A nanobody against a DUF4189 domain-containing protein

A tryptophan on a β-strand is the landmark of this site on a DUF4189 domain-containing protein from Hyphomicrobiales. Valines and a leucine lie on the same and nearby strands, with a proline-bearing loop and a helical aspartate close by. Every structure and every effect on binding described here is computed, not measured.

Target: MGKAMARFGLKRFLFVLGFMVALGSASAQAQGQFGALSLSPEGAWGYSASFATIDIAQDRAVEECRKYGKGCQIVRVFQNVCVAVARNEDSKNVIVNWVSGYNAAERTRRALANCRNDGGTDCRILKEFCTGDAR

Starting nanobody: QVQLVESGGGLVQAGGSLRLSCAASGRTSGIISSGWFRQAPGKEREFVAVVFVGSGSTDYAHSVKGRFTISRDNAKNTVYLQMNSLKPEDTAVYYCAVQRLISANSIARYWGQGTQVTVSS

Predicted structure:
């Protein structure tokens, strides 16, 4: 009967479509190429990853940073790259270093090494993130 | 590689004013922000104010907004904190801090030695 098949197929189709549409809407906003890193002198930080424009990426990174501290400022914009951010845990002269590109292991190693070479002691990875389609 | 020297602290009555100065010397190229922090006895160091070198934009801790004004003389690499309507709760050691872009991918934060501000009731 056409009505039994249509009702069953429509319910399953609508349920799958509704799930895919909801994910598609979120994925569409996440598919931009730009991200940014914001830091504050208090040690707060924020980032953004997949926004359509530099301006939006910057605004979002500052907004995220401001949830945790004052004086948030953009330090770098990224496009289609992965980033590792290292920071020393010593509070005396704080070093923050970021590395973009390379494979994941190498950018992490470089970020930690750069933090130490710049005078940081007890350097740790603060965050890793990718912008756009980068891996 | 940046030396910061604060001055202008002292004893003042509640409702009074003080102006703090912080002169930066040494490797001062690449400074992107200058700011003030404070530490009261038995408390953690807390943010007070910051000024951004390029834009001149400022930001303040909620507890000082409207009473304190940060400013910067870029030619002298000196940052100021004008503190008005002072309260006993403002009593602390005040520290100057700068953030400097030390390479294309690194920022360092430097501290001064601090200057004491005491606000009596």
């Amino acid at each position: 009967m056409g009505k039994a098949m249509a009702r069953f197929g429509l319910k399953r189709f609508l349920f799958v479509l509704g799930f895919m549409v909801a994910l598609g809407s979120a994925s569409a906003q996440a598919q931009g190429q730009f991200g940014a890193l914001s830091l504050s002198p208090e040690g707060a930080w924020g980032y953004s990853a997949s926004f359509a424009t530099i301006d939006i990426a910057q605004d979002r990174a500052v907004e995220e940073c401001r949830k945790y501290g004052k004086g948030c400022q953009i330090v770098r914009v990224f496009q289609n790259v992965c980033v590792a951010v290292a920071r020393n845990e010593d509070s005396k002269n704080v070093i923050v270093n970021w590395v973009s590109g390379y494979n994941a292991a190498e950018r992490t190693r470089r970020a930690l090494a750069n933090c130490r070479n710049d005078g940081g002691t007890d350097c740790r990875i603060l965050k890793e993130f990718c912008t756009g389609d980068a891996r | 590689q940046v030396q910061l020297v604060e001055s202008g602290g002292g004893l003042v009555q509640a409702g009074g004013s003080l102006r703090l100065s912080c002169a930066a010397s040494g490797r001062t190229s690449g400074i992107i922000s200058s700011g003030w922090f404070r530490q009261a006895p038995g408390k953690e160091r807390e943010f007070v104010a910051v000024v951004f070198v390029g834009s001149g934009s400022t930001d303040y801790a909620h507890s000082v907004k409207g009473r304190f004004t940060i400013s910067r003389d870029n030619a002298k690499n000196t940052v100021y904190l004008q503190m008005n309507s002072l309260k006993p709760e403002d009593t602390a050691v005040y520290y100057c801090a700068v953030q400097r872009l030390i390479s294309a991918n690194s920022i360092a934060r430097y501290w001064g030695q601090g200057t004491q501000v005491t606000v009596s009731s």

Numbering runs sequentially along each chain, without an antibody scheme. The binder's CDR3 pairs its backbone with target V94, V96 and W98, while CDR1, CDR2 and the framework meet target P41, E42, K70, G71 and Q73. Each step mutates the binder and is compared with the best design so far.

Step 1. The predicted outcome of S106A in CDR3 is essentially no change. Serine hydrogen-bonds to target N97 and D118, whereas alanine only rests against N97. The hydroxyl therefore appears dispensable, though serine stays.

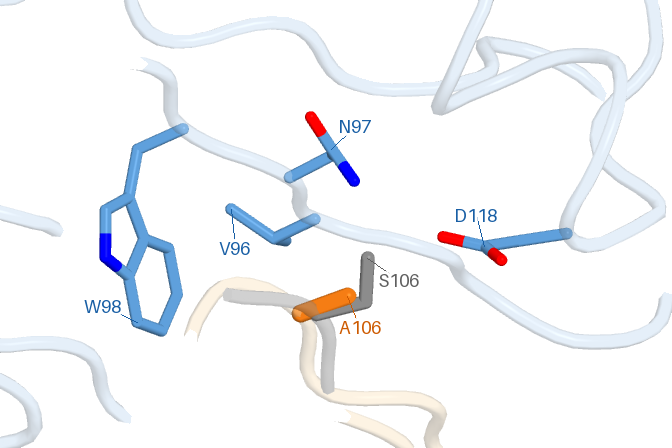
S106A beside target N97 and D118, with the old side chain gray, the new one orange and target residues blue. The close-ups each come from a single predicted structure, whose polar contacts are dashed; the discussion ignores those that don't recur across predictions.

Step 2. Checked in silico, S33L, F52I and R109Y together look like a downgrade. Binder L33 gains packing on target Q73, while I52 loses most of the phenylalanine's contact with G71 and Q73. Binder Y109 reaches target L39 and S40 but gives up arginine's hydrogen bond to the P41 backbone. The pose shifts, and no single mutation can be blamed.

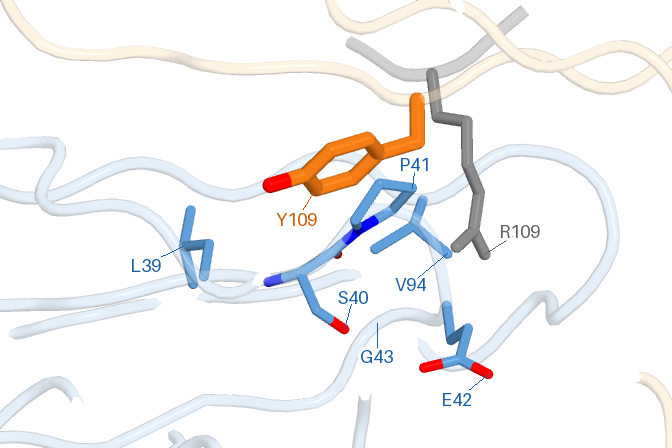
R109Y near target L39, S40, P41 and V94.

Step 3. With A104L, S106D and Y110W in CDR3, predicted association deteriorates sharply. No reliable pose emerges. Binder A104 and Y110 only grazed the target, but S106 bonded to target D118, so an aspartate there may bring like charges together.

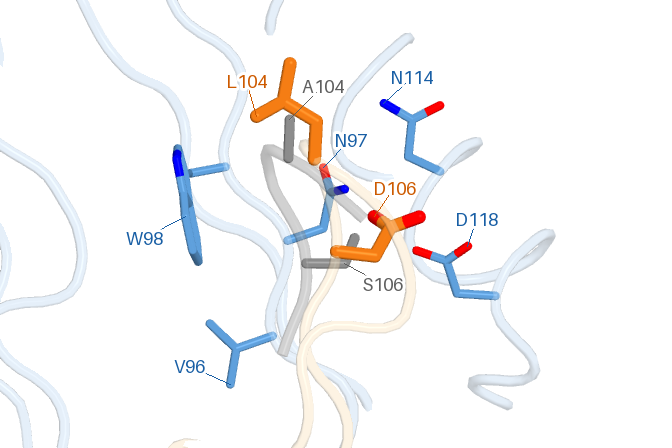
S106D and A104L laid onto the earlier pose, near target N97, W98 and D118.

Step 4. According to the model, L101A in CDR3 decreases binding. Leucine only brushes target W98, yet its removal also costs the packing of binder I32 on target Q73 and of binder R109 on target P41. It may brace the binding loops.

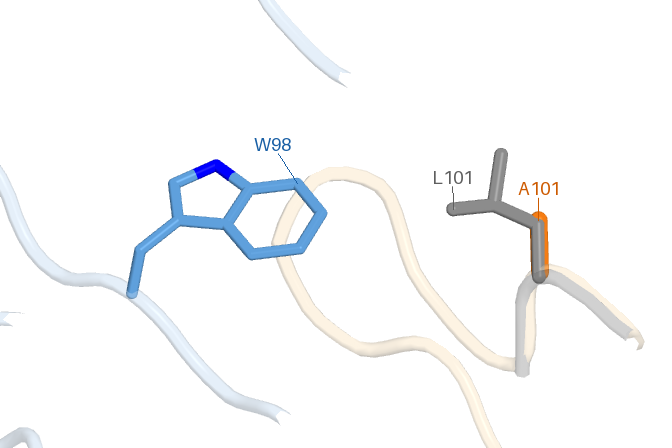
L101A beside target W98.

Step 5. F52Y and S106D leave the predicted hold much looser. The complex cannot be placed with confidence. Binder F52 lay against target G71 and Q73, where an added hydroxyl might not fit, but the recurrence of S106D makes repulsion from target D118 the common suspect.

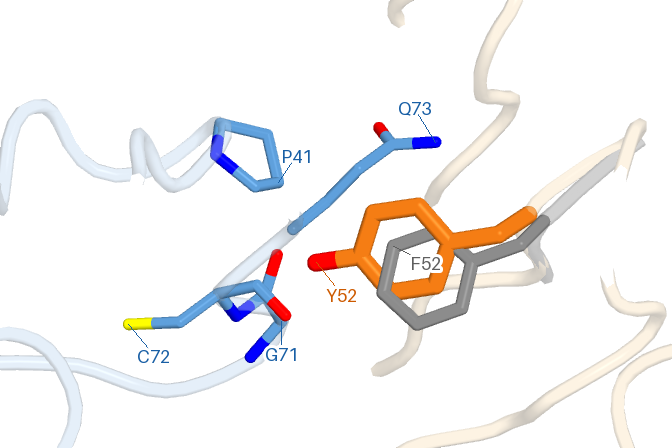
F52Y laid onto the earlier pose, near target G71 and Q73.

Step 6. The computed outcome of I102R and S103Y in CDR3 is a loss. Arginine keeps isoleucine's packing on target D118 and adds a salt bridge, while tyrosine hardly touches that residue. Binder S106 trades its hydrogen bond to target N97 for one to the V96 backbone, so the new charge pair may come at the expense of loop geometry.

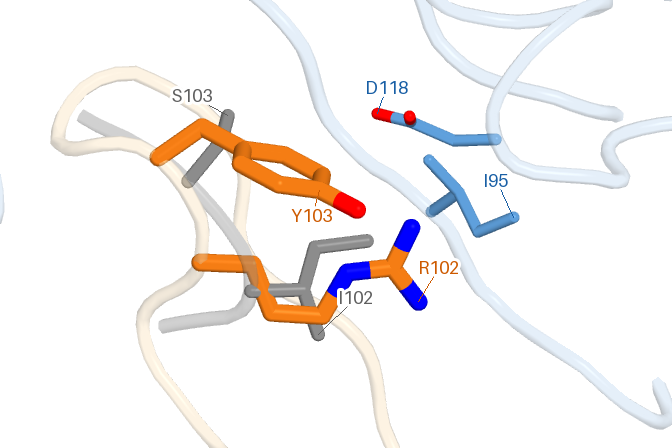
I102R and S103Y near target I95 and D118.

Step 7. In silico, S103R and N105V in CDR3 look like a step down. Arginine forms a salt bridge to target D118 from a previously idle position. Valine keeps the backbone bonds to target N97 and W98 but loses asparagine's packing on W98, and binder I32 no longer packs on target Q73. Again, a bridge to D118 is not enough.

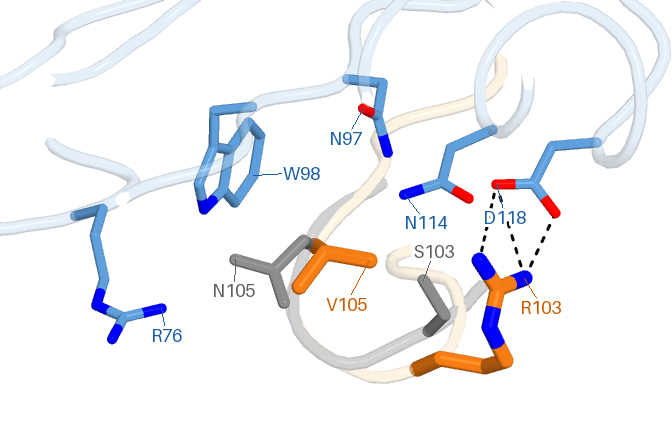
N105V and S103R near target N97, W98 and D118.

Step 8. With I107F in CDR3, predicted association improves. Isoleucine packed on target V75 and W98; phenylalanine adds L39 and V96 while keeping the backbone pairing with V96. The ring probably covers this hydrophobic patch more fully. This becomes the best design so far.

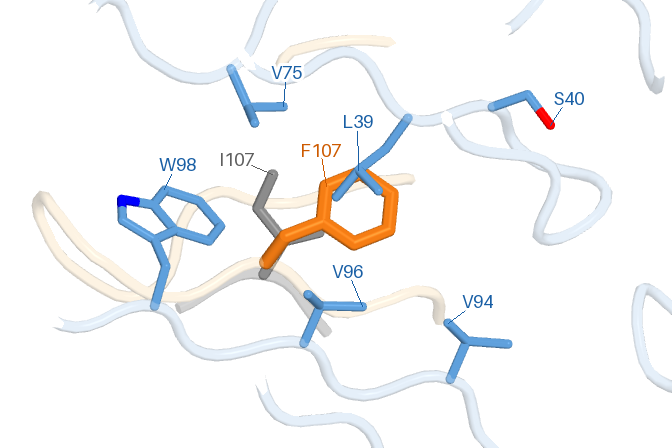
I107F among target L39, V75, V96 and W98.

Step 9. According to the model, A104E leaves binding about the same. Alanine skimmed target R76 and W98. Glutamate bonds to W98 through its backbone, but its charge finds no partner, and the mutation is set aside.

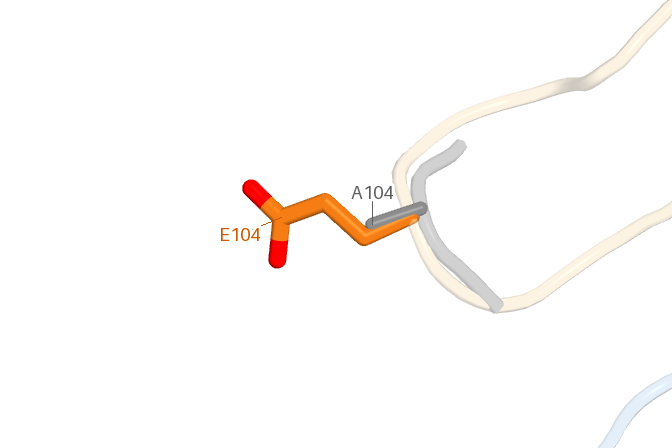
A104E, with no target residue close enough to be drawn.

Step 10. I32T in CDR1 leaves the computed hold far looser. Isoleucine packed on target Q73 and bonded to it through the backbone; the smaller, polar threonine scarcely reaches it. Binder S33 loses its bond to Q73, and binder L101 and F107 lose packing on target V75 and V96 respectively. I32 seems to steady a wider region.

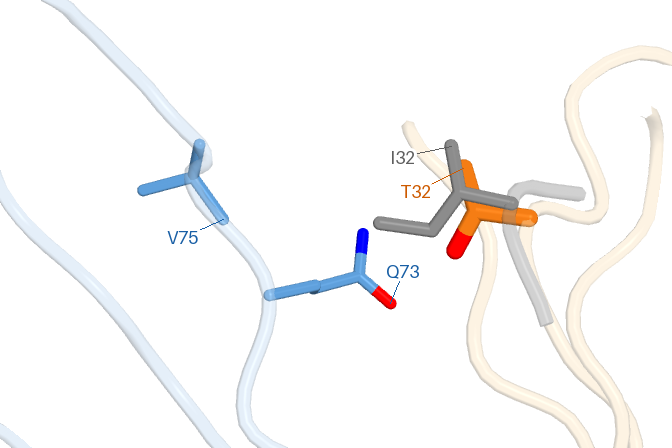
I32T beside target Q73 and V75.

Step 11. The predicted outcome of F52I, A104E and A108R is an improvement. Binder I52 packs on target Q73 but not G71, E104 now forms a salt bridge with target R76, and R108 lies against target I95, which alanine only grazed. A104E alone made no difference, so the gain may lie in the other mutations or in the combination. All three are carried forward.

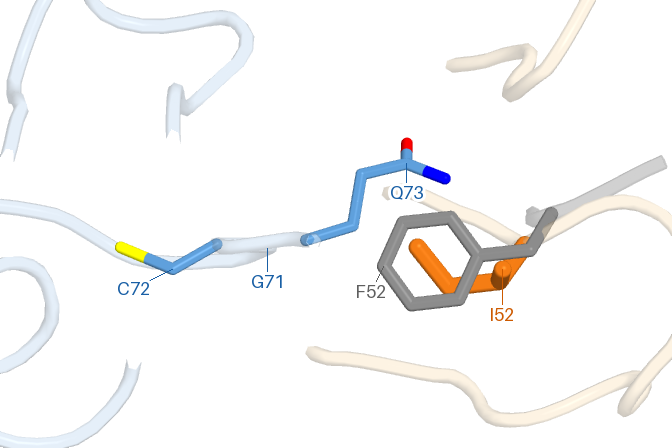
F52I beside target G71 and Q73.

Step 12. Checked in silico, D59S, S106E and R109W look like a severe downgrade. No dependable pose is found. Binder D59 had met target K70 and G71, and R109 had bonded to the backbones of target P41 and S91. Losing those side chains could matter, as could placing another acid near target D118.

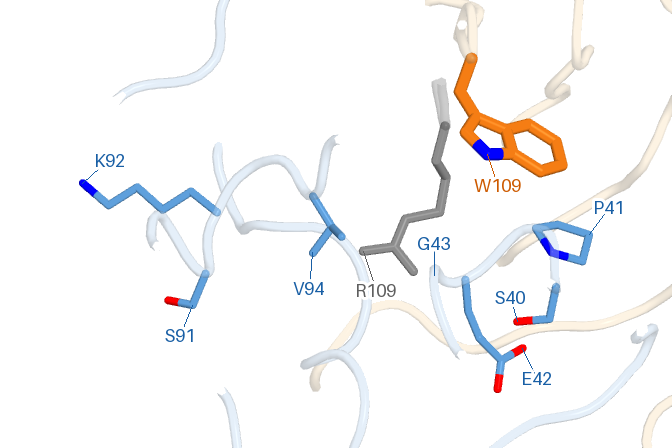
R109W near target P41, S91 and V94.

Step 13. With S106N, F107I and R109K, modelled association deteriorates greatly. Asparagine bonds to target D118 but not N97, and isoleucine gives up target L39 and V96 packing. Lysine keeps the bond to target P41 but loses S91 and the packing on V94. Undoing the gain of step 8 probably accounts for part of the loss.

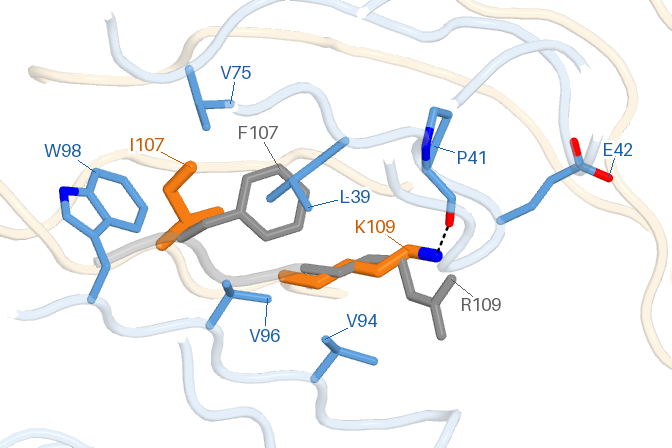
F107I and R109K near target L39, P41, V94 and W98.

Step 14. According to the model, S33G, D59N and L101Y strongly decrease binding. The pose becomes uncertain. The mutations remove a hydroxyl bonded to target Q73, neutralize an acid beside target K70 and enlarge a residue against target W98. Their effects cannot be separated.

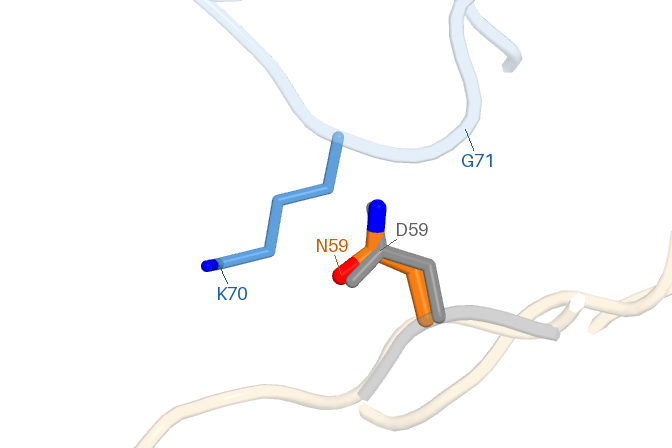
D59N beside target K70 and G71.

Step 15. S34M, N105D and R108K leave the predicted hold much as it was. Binder position 34 makes no lasting contact either way. Aspartate adds a salt bridge to target R76 and a hydrogen bond to W98, while lysine keeps the packing on target I95 and bonds to the D118 backbone. These polar gains may merely repay the cost of shedding water, and the mutations are not kept.

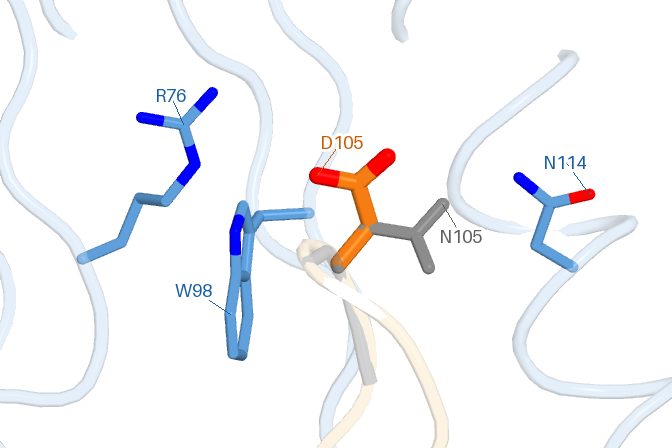
N105D near target R76 and W98.

Step 16. The computed outcome of G54K and F107W is an improvement. Binder position 54, in CDR2, has no stable target contact before or after. Tryptophan keeps phenylalanine's contacts and extends to target S40 and V94, although binder E104 loses its bridge to target R76. The larger ring is the likelier cause, but it is not tested alone. Both mutations are kept.

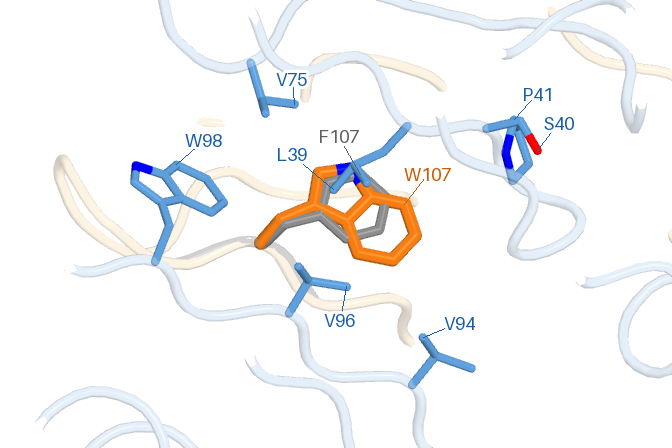
F107W among target L39, S40, V75, V94, V96 and W98.

The best design overall carries F52I, G54K, A104E, I107W and A108R. It has a confidently modelled interface and is predicted to bind far better than the start.

Final nanobody: QVQLVESGGGLVQAGGSLRLSCAASGRTSGIISSGWFRQAPGKEREFVAVVIVKSGSTDYAHSVKGRFTISRDNAKNTVYLQMNSLKPEDTAVYYCAVQRLISENSWRRYWGQGTQVTVSS

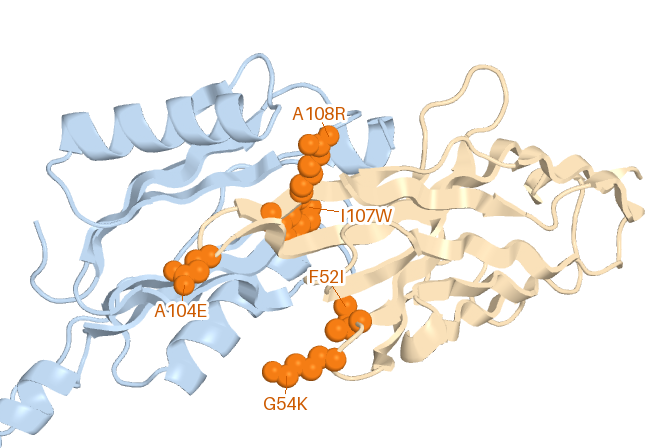
The final complex, with the target pale blue, the binder pale orange and side chains that differ from the start as orange spheres.

For this target, the predictions favor a CDR3 that pairs with the V94–W98 strand and sets a large aromatic side chain, at binder position 107, on the patch around target L39, V75, V96 and W98. They favor keeping isoleucine at binder position 32, against target Q73, and leucine at 101; shrinking either weakens predicted binding. Serine or alanine suits binder position 106. With less certainty, the binder benefits from aspartate at 59 beside target K70, a long basic side chain at 108 along target I95, and arginine at 109 reaching the backbone of target P41 and S91.

An acid at binder position 106, next to target D118, is best avoided, although it is only tested alongside other mutations. Added salt bridges to target D118 or R76 bring no dependable predicted gain. The clearest reward comes from covering the hydrophobic patch.